# Designing a minibinder against bacterial inosine-5'-monophosphate dehydrogenase

Target, bacterial inosine-5'-monophosphate dehydrogenase: MVVQDVMSTGVVTARRNDTVRSVVIKMLSRHCGAVPVVEDGDRLIGMVTLRDVLLPLYPNYGEYIHDNVHSRDFVEMEEGYADVLQQRVEDVMSLNPLTVSPHAPVLEAASYMGLKNFRRIPVVEGGRLVGMVSVGDINRGLFFERGPVATSRQDVASFSRP

Starting binder: NRLLRIFLRIVEEAFDELGPGASFASLLELVVRRIRRDIEDNMSPRDRERAYRELAENFLELLFYEYRRLKRRSGDDDDDFDEDEDDDQ

All structures and binding effects here are computed, judged from how a predictive model rates the interface, and none is measured.

## Helix 3 and its surroundings

Problem: What does E61K+R68S+Q89R do? Binder Glu61 touches target Val135 and hydrogen-bonds to Asn139, Arg68 grazes target Gly114, and Gln89 rests on target Phe118.

Solution: The predicted effect is strongly negative, with no reliable pose. Reversing the charge at position 61, near target Arg119, may contribute.

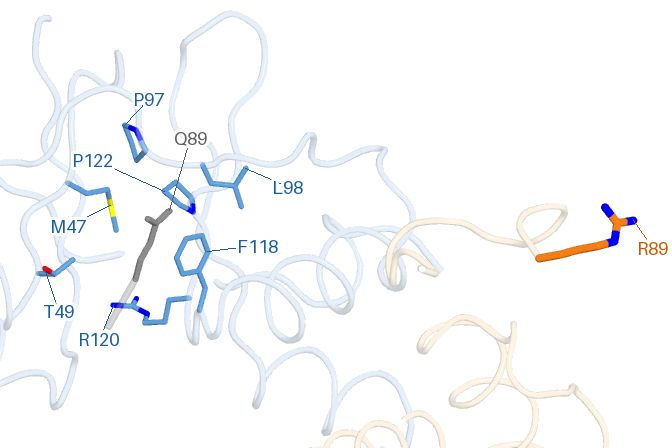
Q89R on the parent's pose near target Leu98 and Phe118, with the old side chain gray, the new orange and target residues blue. The close-ups each come from a single predicted structure, whose polar contacts are dashed; the discussion ignores those that don't recur across predictions.

Problem: How does Y52N+E61Q+F64A fare? Besides Glu61, it replaces Tyr52, against target Phe143 and Phe144, and Phe64, against target Ala110 and Gly114.

Solution: The modelled interaction gets weaker. Gln61 keeps its predecessor's contacts, but Asn52 loses target Phe144 and Ala64 loses Ala110. New contacts from binder Phe24 and Arg36 apparently cannot replace two aromatic rings.

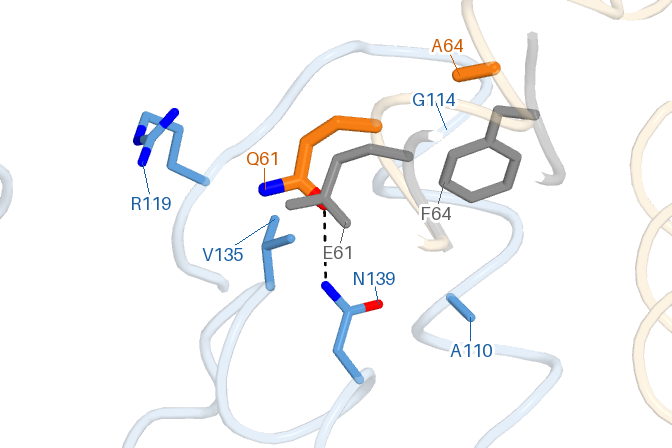
E61Q+F64A beside target Ala110, Gly114, Val135 and Asn139.

Problem: What about R36Y+P45L+A56H? Binder Arg36 hydrogen-bonds to the backbone of target Leu142, Pro45 has no stable contact, and Ala56 sits against target Arg140 and Phe144.

Solution: This variant is far inferior by the score and cannot be placed confidently. Histidine may crowd alanine's space, and tyrosine may not reproduce arginine's hydrogen bond.

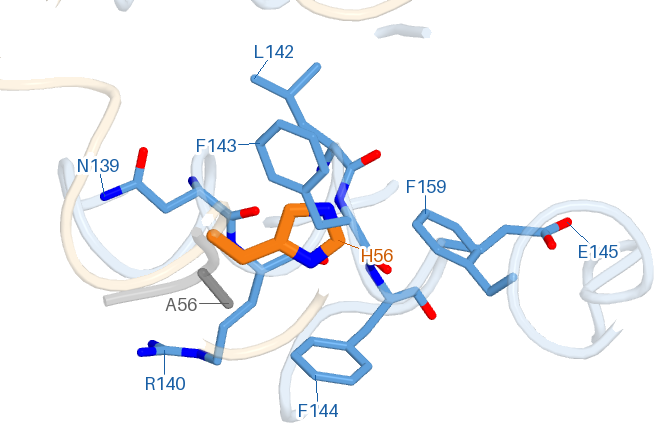
A56H on the parent's pose, near target Arg140, Phe143 and Phe144.

Problem: What follows from F24Y+L60M+F81W? Binder Phe24 brushes target Ser111, and Phe81 has no lasting partner. Leu60 nestles among target Ala110, Val135, Ile138 and Asn139, with a backbone hydrogen bond to the last.

Solution: The variant underperforms badly in silico, leaving its pose uncertain. Flexible methionine may fill that pocket less well than branched leucine.

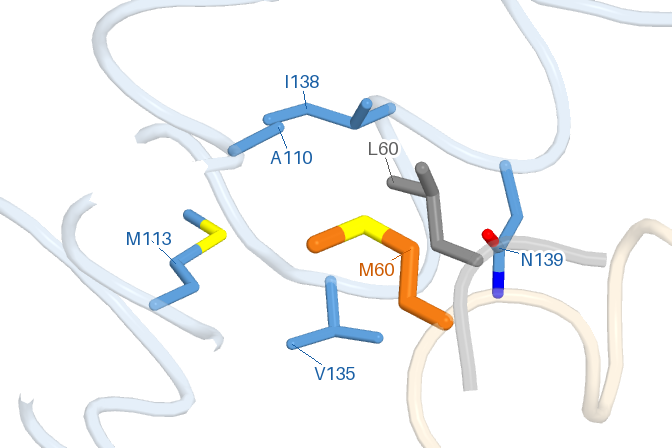
L60M among target Ala110, Val135, Ile138 and Asn139.

Problem: And L60M+F64Y, which changes the same leucine along with the ring on target Ala110 and Gly114?

Solution: The pair is predicted to destabilize the complex greatly, and no dependable pose emerges. L60M is again a suspect, though tyrosine's hydroxyl could also suit this nonpolar patch poorly.

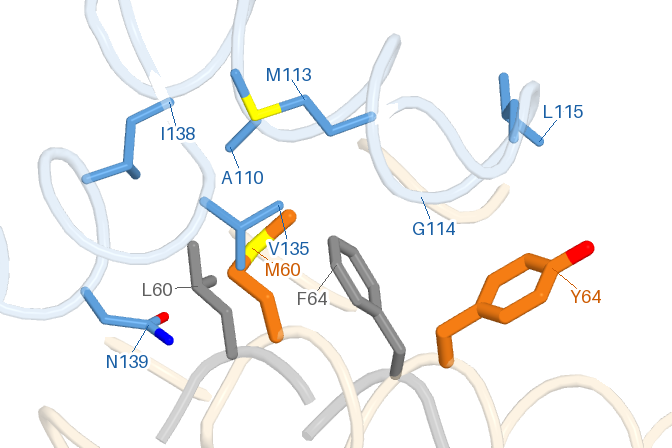
L60M+F64Y near target Ala110, Gly114 and Val135.

## The acidic tail and both interface helices

Problem: What does E40Y+D80M+Q89W change? Of these binder positions, only Gln89 makes steady contact, with target Phe118.

Solution: The modelled interaction gets much weaker, with no convincing placement. Tryptophan may be too bulky at the tip, or the lost negative charges may matter.

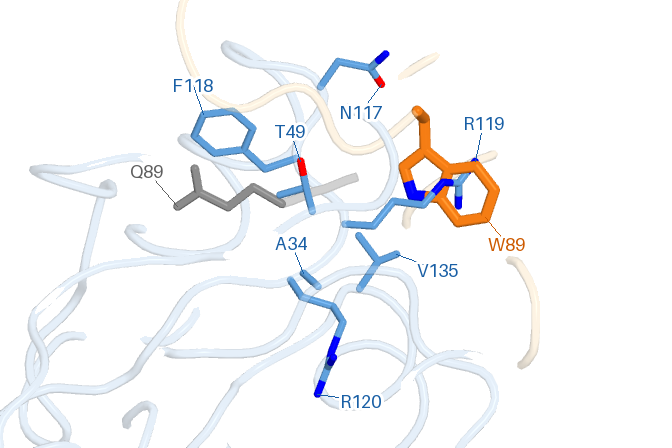
Q89W on the parent's pose, near target Phe118 and Arg120.

Problem: How about F24E+N58M+D80G? Binder Phe24 and Asn58 only skim target Ser111 and Asn139, respectively, and Asp80 has no regular partner.

Solution: The predicted effect is sharply negative, and the pose is unresolved. Such light contacts explain little, though a charge replacing Phe24 might disturb the binder's own packing.

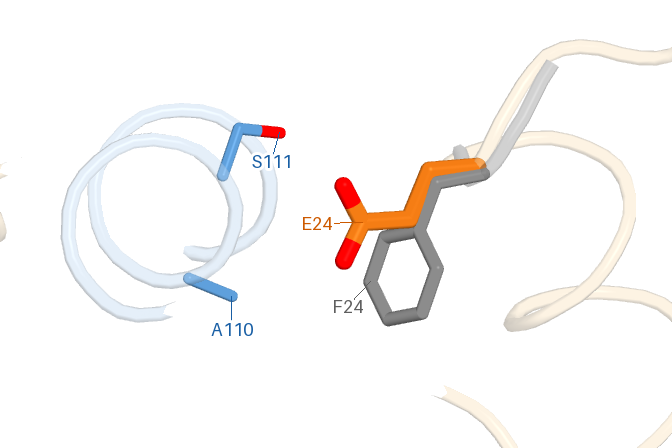
F24E on the parent's pose, beside target Ala110 and Ser111.

Problem: What comes of V32Y+F59M+D86L? Binder Val32 leans on target Leu142, Phe59 on both Leu142 and Phe143, and Asp86 grazes target Arg51.

Solution: The variant is greatly inferior by the score and lacks a trustworthy pose. Adding a ring at 32 while removing one at 59 plausibly spoils the hydrophobic fit.

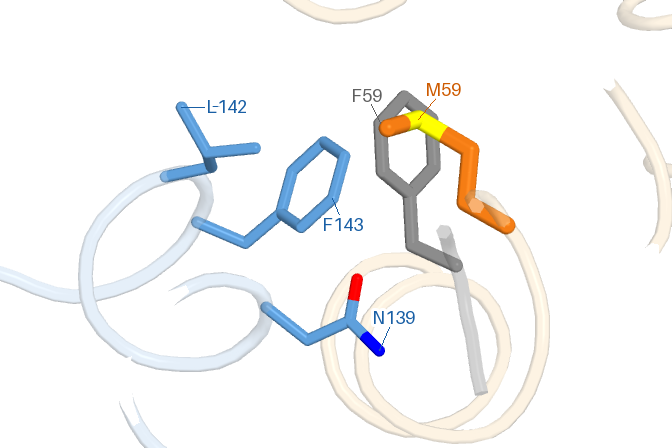
F59M near target Asn139, Leu142 and Phe143.

Problem: What is the effect of E40R+N58Q+E61P? Binder Glu40 has no fixed partner, Asn58 skims target Asn139, and Glu61 hydrogen-bonds to it.

Solution: It underperforms heavily in silico, without a credible pose. Proline lacks a backbone amide hydrogen and may distort helix 3 right beside Leu60.

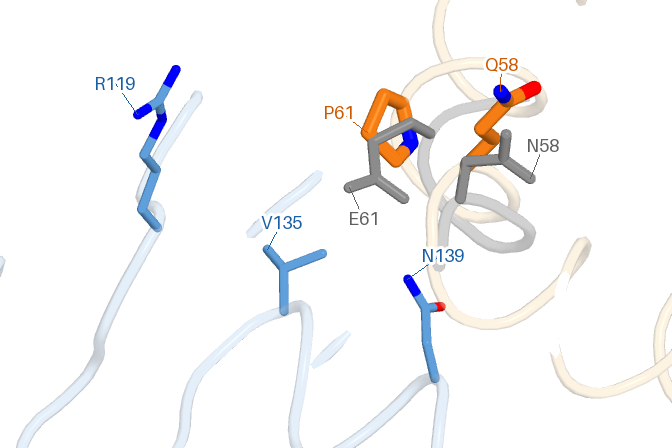
E61P+N58Q near target Arg119, Val135 and Asn139.

Problem: How does E61M+D87S+Q89Y compare? Binder Glu61 meets target Val135 and Asn139, while Asp87 and Gln89 lie on target Phe118.

Solution: The modelled interaction weakens greatly, and the pose is uncertain. Methionine cannot form glutamate's hydrogen bond, a possible cause that the tail edits make hard to isolate.

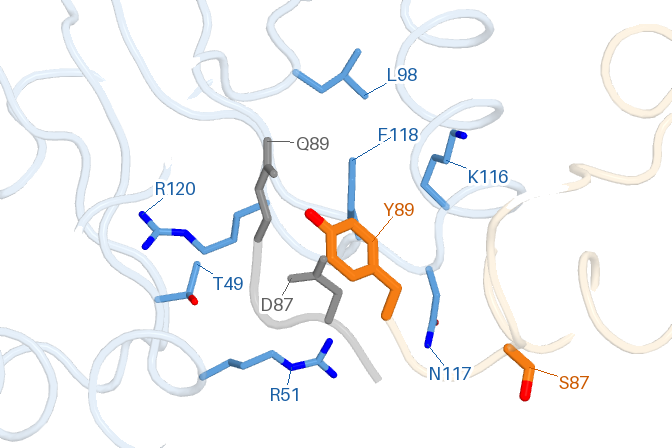
Q89Y+D87S on the parent's pose, near target Arg51, Leu98 and Phe118.

## Around target Phe143 and Gly114

Problem: What does V32L+A56S do? Binder Val32 contacts target Leu142, and Ala56 contacts target Arg140 and Phe144.

Solution: The predicted effect is positive, and this becomes the parent sequence. Leu32 also reaches target Phe143, Ser56 keeps alanine's partners, and binder Arg53 now meets Phe144. Modest size changes probably preserve the fit, though neither edit is tested alone.

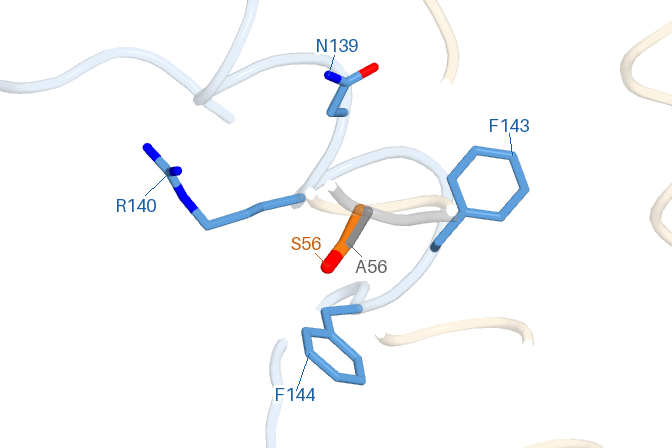
A56S beside target Arg140, Phe143 and Phe144.

Problem: What about L55V+N58H+F64D? Binder Leu55 presses on target Phe143, Asn58 brushes target Asn139, and Phe64 now covers target Met113, Gly114 and Val135.

Solution: These edits are predicted to destabilize the complex severely, leaving no reliable pose. Aspartate would put a charge on a nonpolar surface, and valine may fall short of target Phe143.

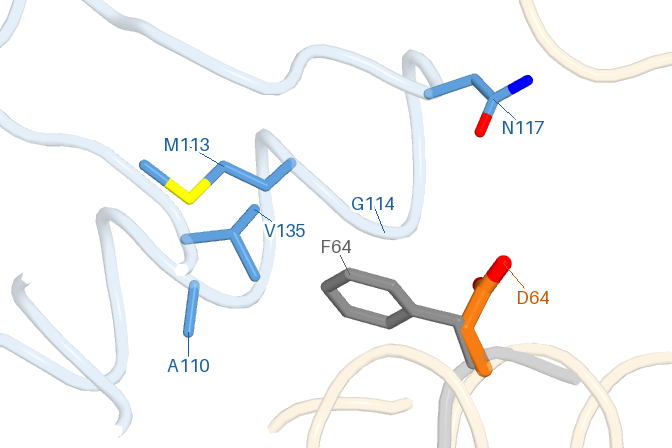
F64D on the parent's pose, near target Met113, Gly114 and Val135.

Problem: How does I35F+F64Y fare, with binder Ile35 against target Phe143 and Phe64 on that same patch around Gly114?

Solution: It is far inferior by the score, with no settled placement. Both side chains grow, so crowding is plausible, but F64Y again shares the blame with another edit.

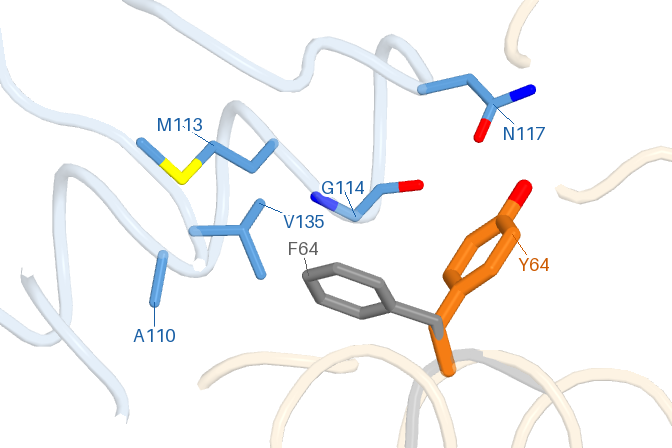
F64Y on the parent's pose, near target Ala110, Met113 and Gly114.

## Helix 2, the tail and the charged contacts

Problem: What follows from L28G+E54V+D80G? Binder Leu28 rests on target Leu107, while Glu54 and Asp80 have no consistent partners.

Solution: The variant outperforms the parent sequence in silico and replaces it. Gly28 only grazes target Leu107, Val54 remains without a partner, and Gly80 brushes target Leu115. Binder Ala25 gains Leu107, and Phe24 and Phe64 gain target Ala110. Binder Arg53, Glu61 and Phe64 lose target Phe144, Val135 and Met113, respectively. Removing leucine may let helix 2 settle closer.

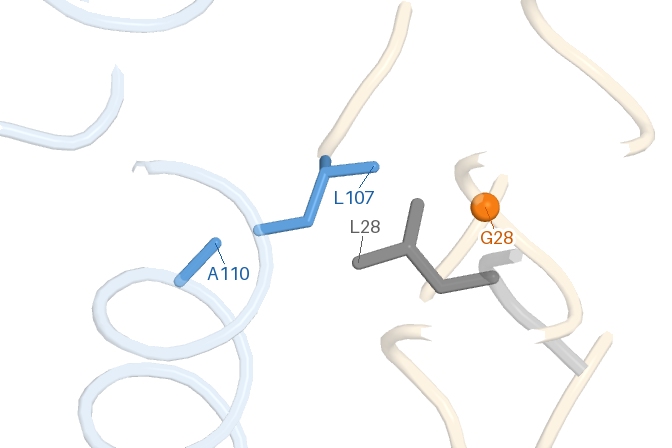
L28G beside target Leu107 and Ala110.

Problem: What does F59Q+D82R+D84G change? Binder Phe59 lies against target Leu142 and Phe143, while Asp82 and Asp84 skim target Leu115 and Asn117, respectively.

Solution: The predicted effect is strongly negative, and no pose is dependable. Polar glutamine probably substitutes poorly for the ring, and the tail also loses negative charge.

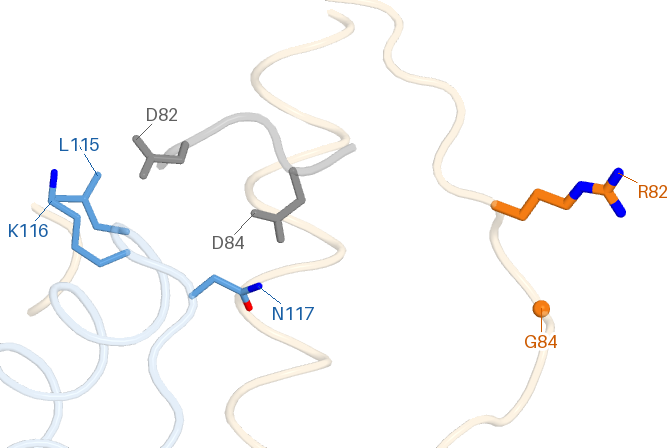
D82R+D84G on the parent's pose, near target Leu115, Lys116 and Asn117.

Problem: How does L32V+E61D+D87W compare? Binder Leu32 touches target Leu142 and Phe143, Glu61 now forms a salt bridge with target Arg119 and hydrogen-bonds to Asn139, and Asp87 has no steady partner.

Solution: The modelled interaction gets stronger, so these edits are kept. The pose shifts, with Val32 retaining both partners and binder Ile35 regaining target Phe143. Asp61 keeps the salt bridge but loses the hydrogen bond, and Trp87 just brushes target Phe118. The charge at 61 may therefore matter more than that bond, although the contacts do not single out a cause.

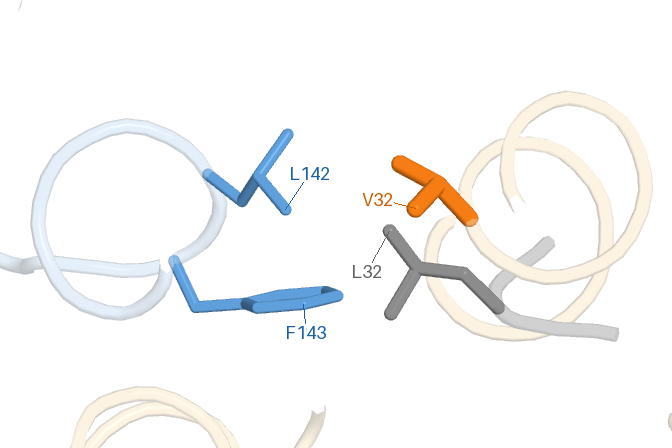
L32V beside target Leu142 and Phe143.

## What this target wants

The last variant is the best overall, far superior to the start by the score and with a confidently predicted interface. It carries L28G+E54V+A56S+E61D+D80G+D87W, with position 32 back to valine.

Final binder: NRLLRIFLRIVEEAFDELGPGASFASLGELVVRRIRRDIEDNMSPRDRERAYRVLSENFLDLLFYEYRRLKRRSGDDDDGFDEDEDWDQ

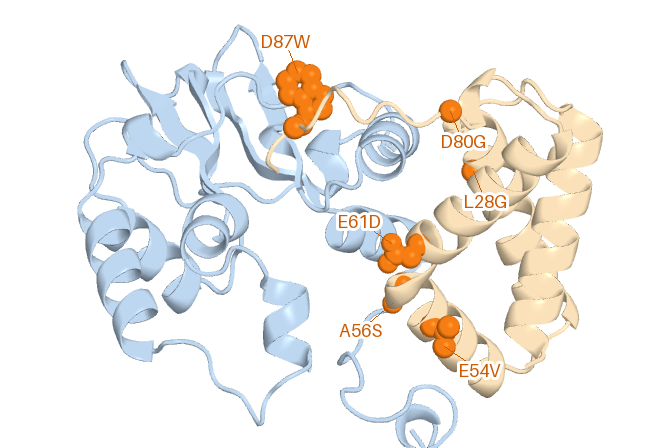
The final complex, with the target pale blue, the binder pale orange and side chains that differ from the start as orange spheres.

The predictions favor a hydrophobic cradle for target Leu142 and Phe143, built from valine or leucine at binder position 32 with Ile35, Tyr52, Leu55 and Phe59, and edged by Arg36's hydrogen bond to the target backbone. They also favor Leu60 in the pocket by target Val135 and Ile138, and Phe64 over target Gly114. Small side chains suit position 56, and glycine is accepted at 28, where binder Phe24 and Ala25 cover target Ala110 and Leu107.

Among polar contacts, the models prefer an acid at 61, facing target Arg119. In the final tail, Asp88 pairs with target Arg51, while Gln89 rests on target Phe118 and hydrogen-bonds to the backbone of Leu98.

The predictions argue against new rings at 32, 35 or 56, replacing Phe59, Leu60 or Phe64, losing the acid at 61, and larger side chains at 58 or 89. Every variant combines edits, so these preferences remain inferences.